# A minibinder on the helices and strand of ZapA

Our target was ZapA, a cell division protein from Aerococcaceae: MSEKRRFNVTIAGRPYTIVGERSNEHMEAVVELVNTQLSQLSELAPQLSIMDHSILMAVNAVSDQLVKEARIMELEAELEQLKVASTSSKLNANIPYRK

Our starting point was this 66-residue minibinder: MTKKEKKLLAAAIVLAFASLDGSGPGASPYRVIIPPWDEDEKEPVEIEMNYEEARAVLDEYLRENA

Backbone model:
């Protein structure tokens, strides 16, 4: 049973509490990635505020997610086509032919 | 830090932690508790939003500042 839990995390040196249903491993992995990206932005554009760095990070995260969602849709369509093509040959996949 | 800026910060945090699957009620909201930011602030600010609400906050900000 999944329940909301409190996660005390440090992002760019500031403490936040985030309540969500994700695992500790997920939350820790995201925090590590976020802090790495914010550090890189600070080096590339030190004149920008922490807020601007956070917004740029969010824009990049959304862009990556949209690209990955489109790719997932493509892969799901390919998988469905392969399932249709291999329906009668599913038995053949369990009994290897010479090749 | 203004109330609008705290809302944007919370949105950025939610986008980092949430899945992109914002369809239906399966988009679980996050509650982001931002500690007192300035020295004259005494109370944390609690902001709750799901992925789609956070996307809307970011999109609106980008449109206004384009």
């Amino acid at each position: 049973m999944s329940e909301k839990r409190r996660f005390n995390v440090t992002i760019a040196g500031r403490p936040y509490t985030i309540v969500g249903e994700r695992s500790n491993e997920h939350m820790e992995a995201v925090v590590e990635l976020v802090n790495t990206q914010l550090s890189q932005l600070s080096e590339l554009a030190p004149q920008l505020s922490i807020m601007d760095h956070s917004i740029l990070m969010a824009v990049n995260a959304v862009s990556d997610q949209l690209v990955k969602e489109a790719r997932i849709m493509e892969l799901e369509a390919e998988l469905e086509q392969l399932k249709v093509a291999s329906t009668s040959s599913k038995l053949n996949a369990n009994i290897p032919y010479r090749k | 830090m203004t109330k609008k800026e705290k809302k944007l910060l919370a949105a950025a945090i939610v986008l980092a932690f949430a899945s992109l699957d914002g369809s239906g009620p399966g988009a679980s909201p996050y509650r982001v508790i931002i500690p007192p930011w300035d020295e004259d602030e005494k109370e944390p600010v609690e902001i709750e939003m799901n992925y789609e609400e956070a996307r809307a906050v970011l999109d609106e900000y980008l449109r206004e500042n384009a």

Let's begin with the site. The binder's first helix lay across a largely hydrophobic target surface that included Y16, I18, M27, V30 and M51. One binder strand paired with target T17 and V19, and the second helix rested on target I55, A58, V59 and V62.

Every structure and every effect on binding here came from computation, with no experiment behind it. We'll compare each mutant with the parent, meaning the best design up to that point. Substituted residues always belong to the binder, and their contact partners to the target.

## The strand and the second helix

The first mutant combined Y30F and I33F. Y30 had packed on G20 and R22, while I33 lay against T17 and shared a backbone hydrogen bond with it. The predicted consequence was stronger binding, and both substitutions were carried forward. The phenylalanines kept the same partners, and binder P25 gained a backbone hydrogen bond to R22, though two packing contacts elsewhere disappeared. Aromatic rings may cover this strand well, but neither can be credited alone.

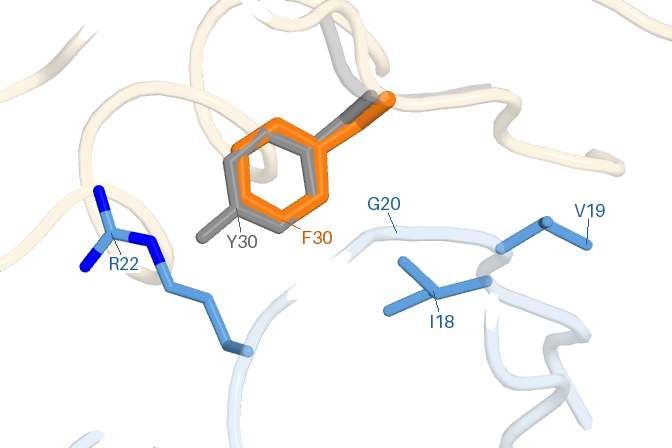
Y30F beside target I18, V19, G20 and R22, with the old side chain gray, the new one orange and target residues blue. Dashes in these pictures mark polar contacts in a single prediction; the text counts only contacts that most of the models share.

Next came F30M, at the ring over G20 and R22, with Y61R, where the tyrosine had touched I55. This variant brought no predicted gain or loss, so the parent stayed. M30 only grazed I18 and V19, while R61 still packed on I55, presumably through its hydrocarbon stem. New hydrogen bonds from binder D21 and S23 may have offset the lost packing.

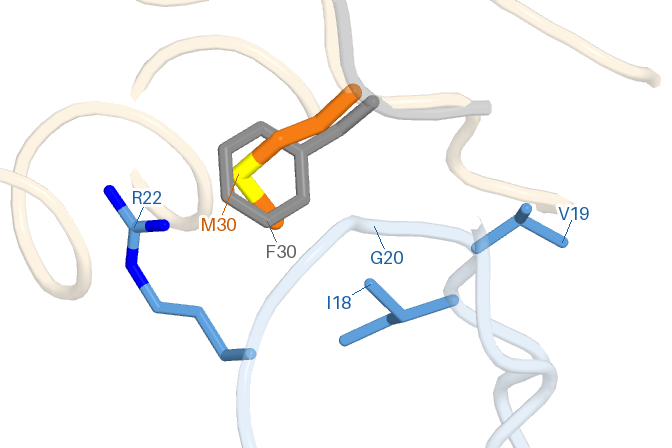
F30M with target I18, V19, G20 and R22.

We then had P25E, F30M and P35I together. P25 had hydrogen-bonded to R22 through its backbone, F30 covered G20 and R22, and P35 rested on P15 and Y16. The prediction marked this set as strongly affinity-reducing. No reliable pose emerged. Removing two prolines may have loosened the loops flanking the strand.

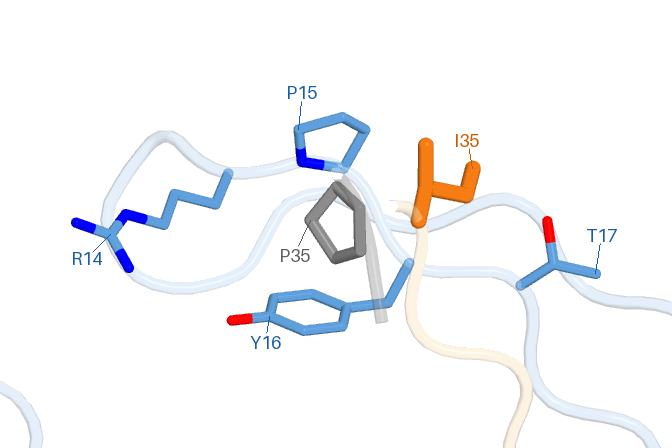
P35I with target R14, P15, Y16 and T17.

L62Y replaced a second-helix leucine that just brushed I55 and V59. The computed consequence was much weaker binding. The mutant could not be placed with confidence, so we can only suspect that a large ring with a polar tip fitted poorly there.

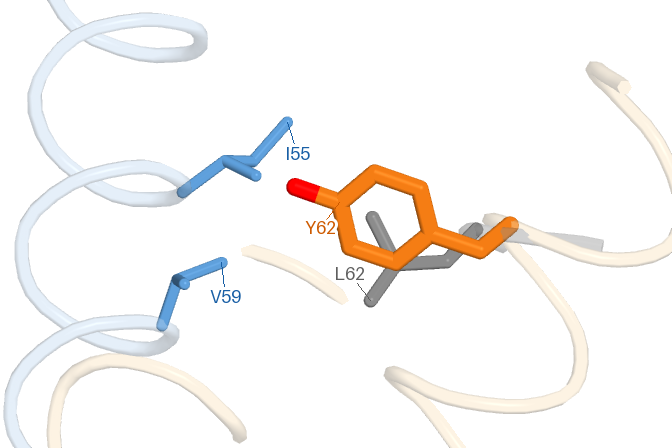
L62Y with target I55 and V59.

## Along the first helix

L8F, L9F and F33L arrived together. L8 had packed on M51 and I55, L9 on Y16 and M51, and F33 on T17. This variant was dropped, being predicted to bind far worse. Its position on the target was uncertain. Neighboring rings might have crowded M51, although the strand substitution could also have contributed.

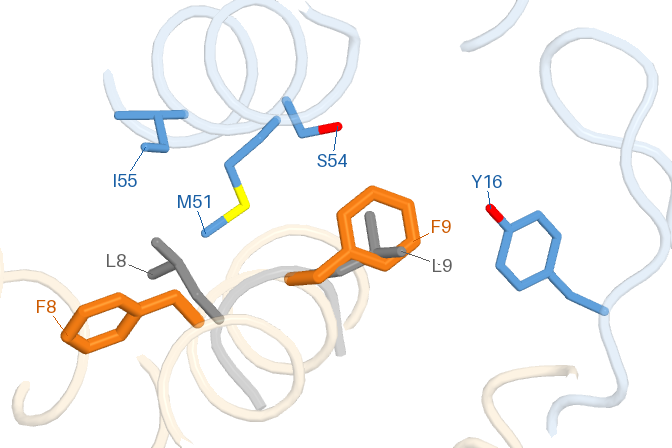
L9F and L8F with target Y16, M51, S54 and I55.

F17M changed a ring that reached I11, I18, M27, V30 and V31, with a backbone hydrogen bond to H26. It came out as affinity-neutral in the prediction and was not adopted. Methionine retained H26, M27 and V30, suggesting that the ring's wider reach was dispensable.

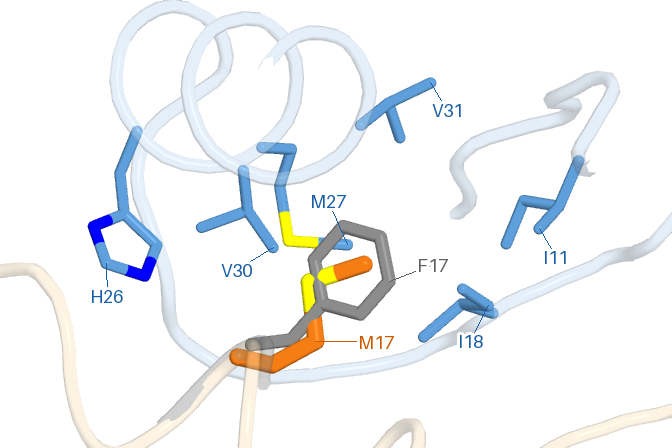
F17M with target I11, I18, H26, M27, V30 and V31.

L20A shortened the leucine at the end of this helix, which had leaned on K68. The predicted consequence was much stronger binding, and this became the parent. A20 now made a backbone hydrogen bond to K68. In the following binder loop, G22 bonded to Q65 and S23 to R22, while P25 let go of R22. Removing bulk probably let the backbone settle against these polar partners.

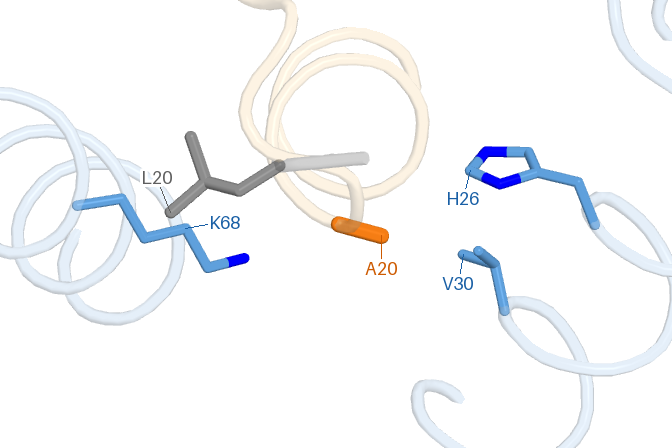
L20A with target H26, V30 and K68, the old binder laid onto the new pose.

Then came L9F, at the leucine on Y16, with A20K, at the alanine bonded to K68. We can drop this variant, which was expected to bind far worse. F9 added S54, but K20 put a positive charge beside K68, and hydrogen bonds from binder S19 to K68 and G22 to Q65 vanished. Repulsion is a plausible cause, though the ring may share the blame.

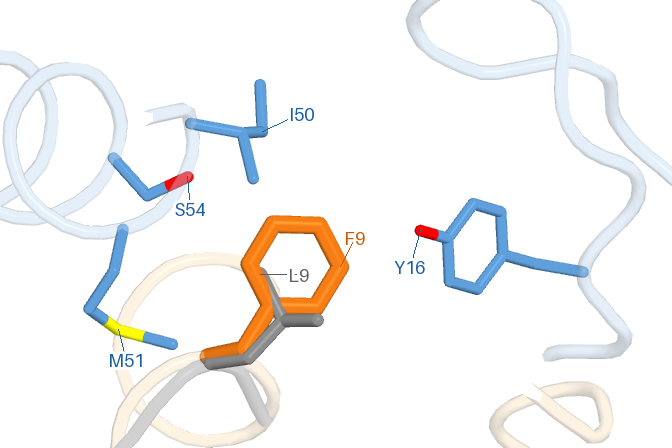
L9F with target Y16, I50, M51 and S54.

## Around the target's strand and helices

I34F enlarged a strand residue that packed on Y16. The computed verdict was strongly affinity-reducing. F34 still met Y16 and binder F33 picked up V19, but binder P35 lost its hold on Y16. The ring may have displaced its neighbor, although that hardly explains so large an effect.

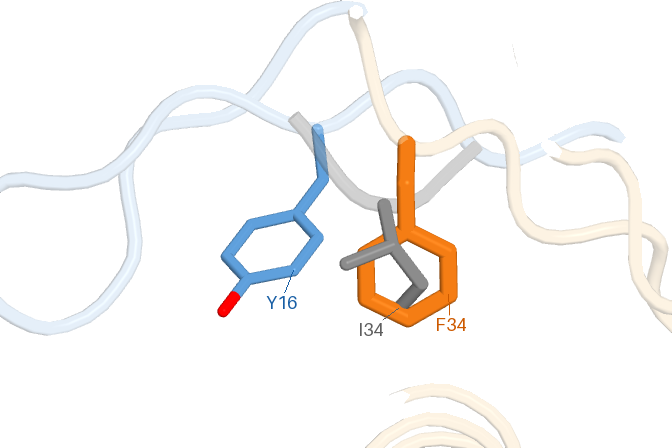
I34F with target Y16.

A16G removed a first-helix methyl group that lightly touched V30, V34 and A61. As a consequence, predicted binding weakened greatly. Glycine no longer reached V34, and binder S19 and A20 both lost their backbone hydrogen bonds to K68. Because glycine favors helices far less than alanine does, it may have unsettled the turn that held them.

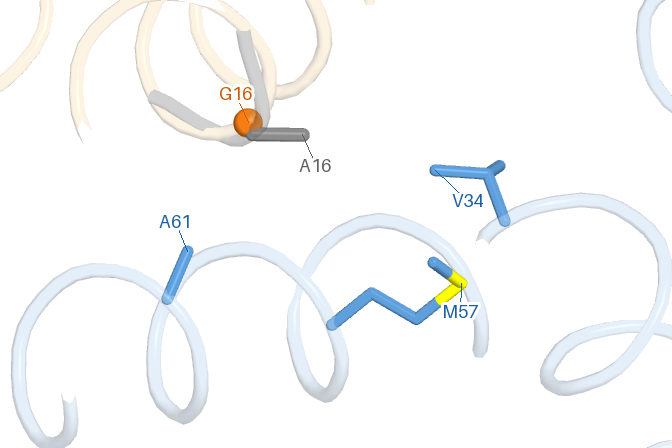
A16G with target V34, M57 and A61.

The next mutant carried F30L, P36A and L58F. F30 had covered G20 and R22, P36 skimmed R14, and L58 sat on I55, A58 and V59. This variant was set aside, with far worse modelled binding. L30 traded G20 for I18, while A36 and F58 kept the same partners. Elsewhere, binder F17 lost H26 and V31, and A20 lost K68. Perhaps the bulkier F58 shifted the helices, but it was never tested alone.

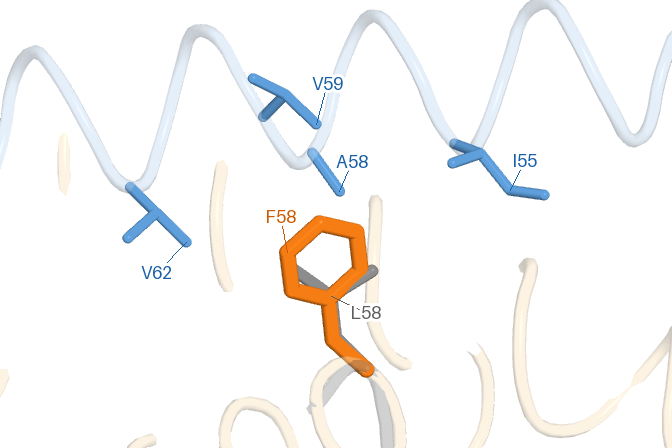
L58F with target I55, A58, V59 and V62.

S19M replaced a serine that nestled against A61 and made a backbone hydrogen bond to K68. The prediction labeled it strongly affinity-reducing. Methionine packed on A61 and Q65, but the K68 bond went, as did those from binder A20 and G22. Notice the trade: the longer side chain gained packing and apparently pushed the backbone from its partners.

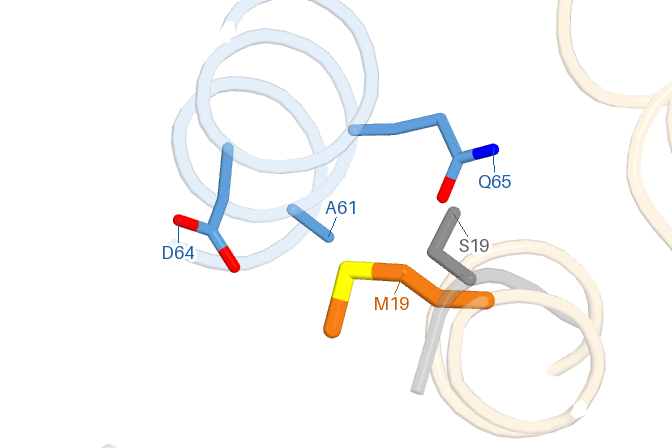
S19M with target A61, D64 and Q65.

D21E came with F33L. D21 had formed a salt bridge with R22 and touched H26, while F33 paired with T17. The expected consequence was much weaker binding. Both the salt bridge and the strand pairing survived, yet E21 left H26, and binder S19, A20 and G22 lost their bonds to K68 and Q65. The longer acid may have repositioned the loop, though we cannot separate it from F33L.

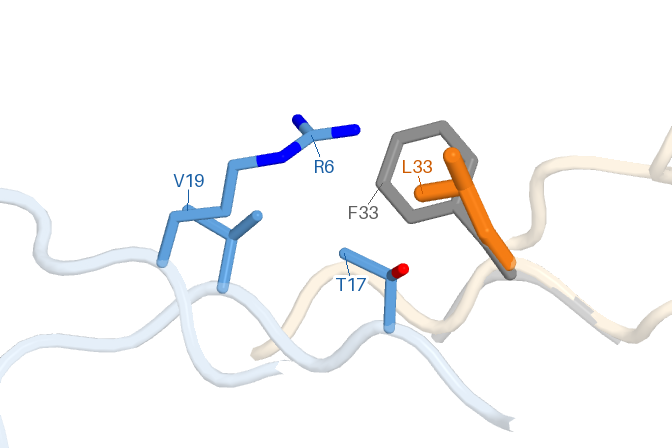
F33L with target R6, T17 and V19.

Another mutant combined A12E, G24K and F30Y. A12 had packed on S54, G24 grazed Q65, and F30 lay over G20 and R22. This variant was predicted to bind far worse and was discarded. E12 hydrogen-bonded to S54 and Y30 to R22, while K24 found no stable partner. However, binder L8 lost M51, and S19 and A20 lost K68. Pressing glutamate against nonpolar I55 and A58 was possibly costly, as was giving up a flexible loop glycine.

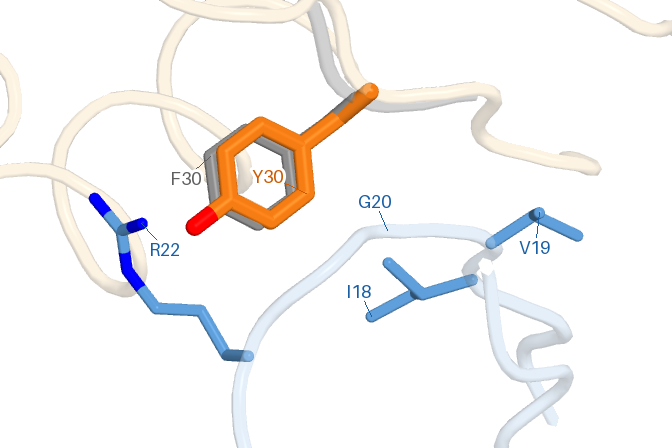
F30Y with target I18, V19, G20 and R22.

## The helices near target M51 and I55

L9I was joined by F17M and Y61R. L9 had touched Y16, F17 had spanned I18, M27, V30 and V31 while bonding to H26, and Y61 rested on I55. The set was computed to be affinity-enhancing, and all three were carried forward. I9 reached both Y16 and M51, M17 kept H26, M27 and V30, and R61 stayed on I55. Binder I13 gained I11, and L15 gained A58, suggesting a better-seated helix. It is tempting to credit L9I, since the others had appeared in neutral mutants, but those had a different parent.

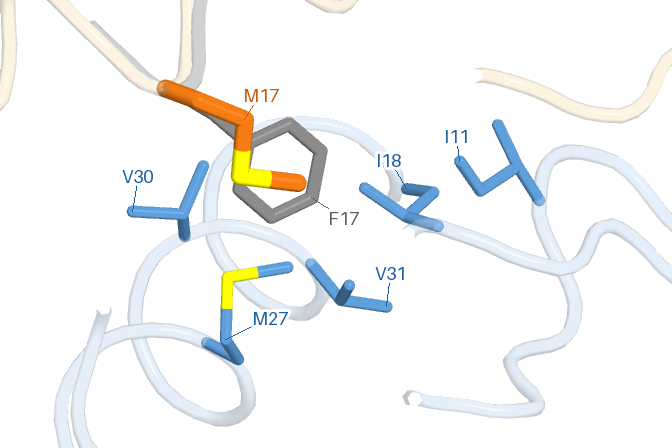
F17M with target I11, I18, M27, V30 and V31.

L8E put an acid in place of the leucine packed on M51 and I55. The modelled consequence was far weaker binding. Glutamate scarcely reached either residue, and binder A20 and G22 lost their hydrogen bonds, although R61 gained a salt bridge to D52. This nonpolar patch probably offered little compensation for stripping water from a charge.

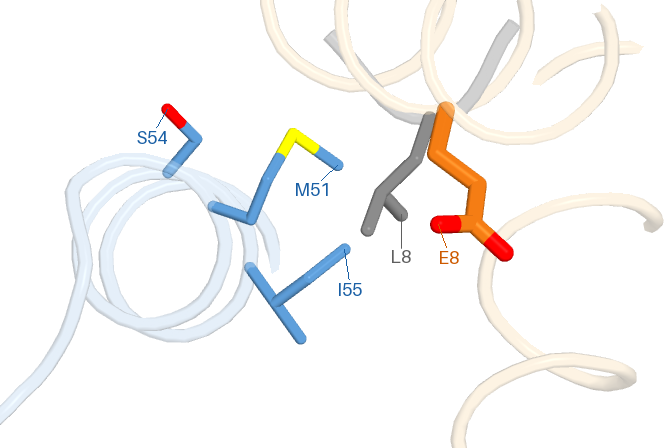
L8E with target M51, S54 and I55.

## The whole interface

The best design carried L9I, F17M, L20A, Y30F, I33F and Y61R. It had a confidently modelled interface and was predicted to bind far better than the start: MTKKEKKLIAAAIVLAMASADGSGPGASPFRVFIPPWDEDEKEPVEIEMNYEEARAVLDERLRENA

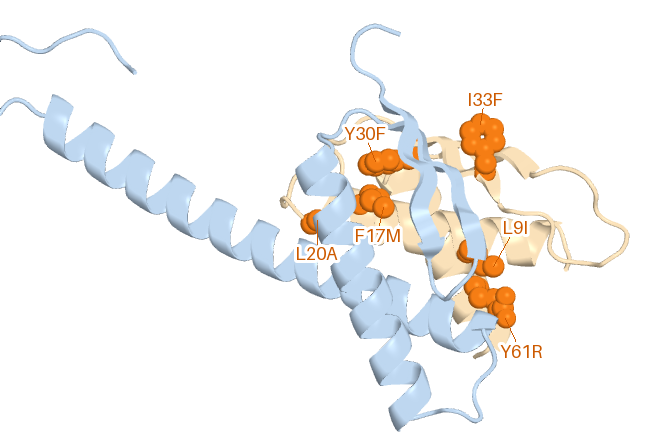
The final complex, with the target pale blue, the binder pale orange and side chains that differ from the start as orange spheres.

So what does this target want? The predictions favored a hydrophobic first helix, with aliphatic binder residues at 8, 9 and 13 covering target M51, I55, Y16 and I18, and either methionine or phenylalanine at 17 against M27 and V30. They favored small binder residues at 16, 19 and 20, namely alanine, serine and alanine, with the nearby backbone bonding to target K68 and Q65 and binder D21 pairing with target R22.

On the strand, they favored backbone pairing with target T17 and V19, with phenylalanines at binder 30 and 33 as a pair, and I34 and P35 against target Y16. On the second helix, the best design kept leucines at 58 and 62.

They argued against charge at binder 8, glycine at 16, bulk at 19 or 20, and aromatic rings at 34 or 62. From combined substitutions only, they also cautioned against phenylalanine at 9, glutamate at 12 and lysine facing target K68. Above all, new contacts elsewhere did not rescue predicted binding in mutants that lost backbone hydrogen bonds to K68.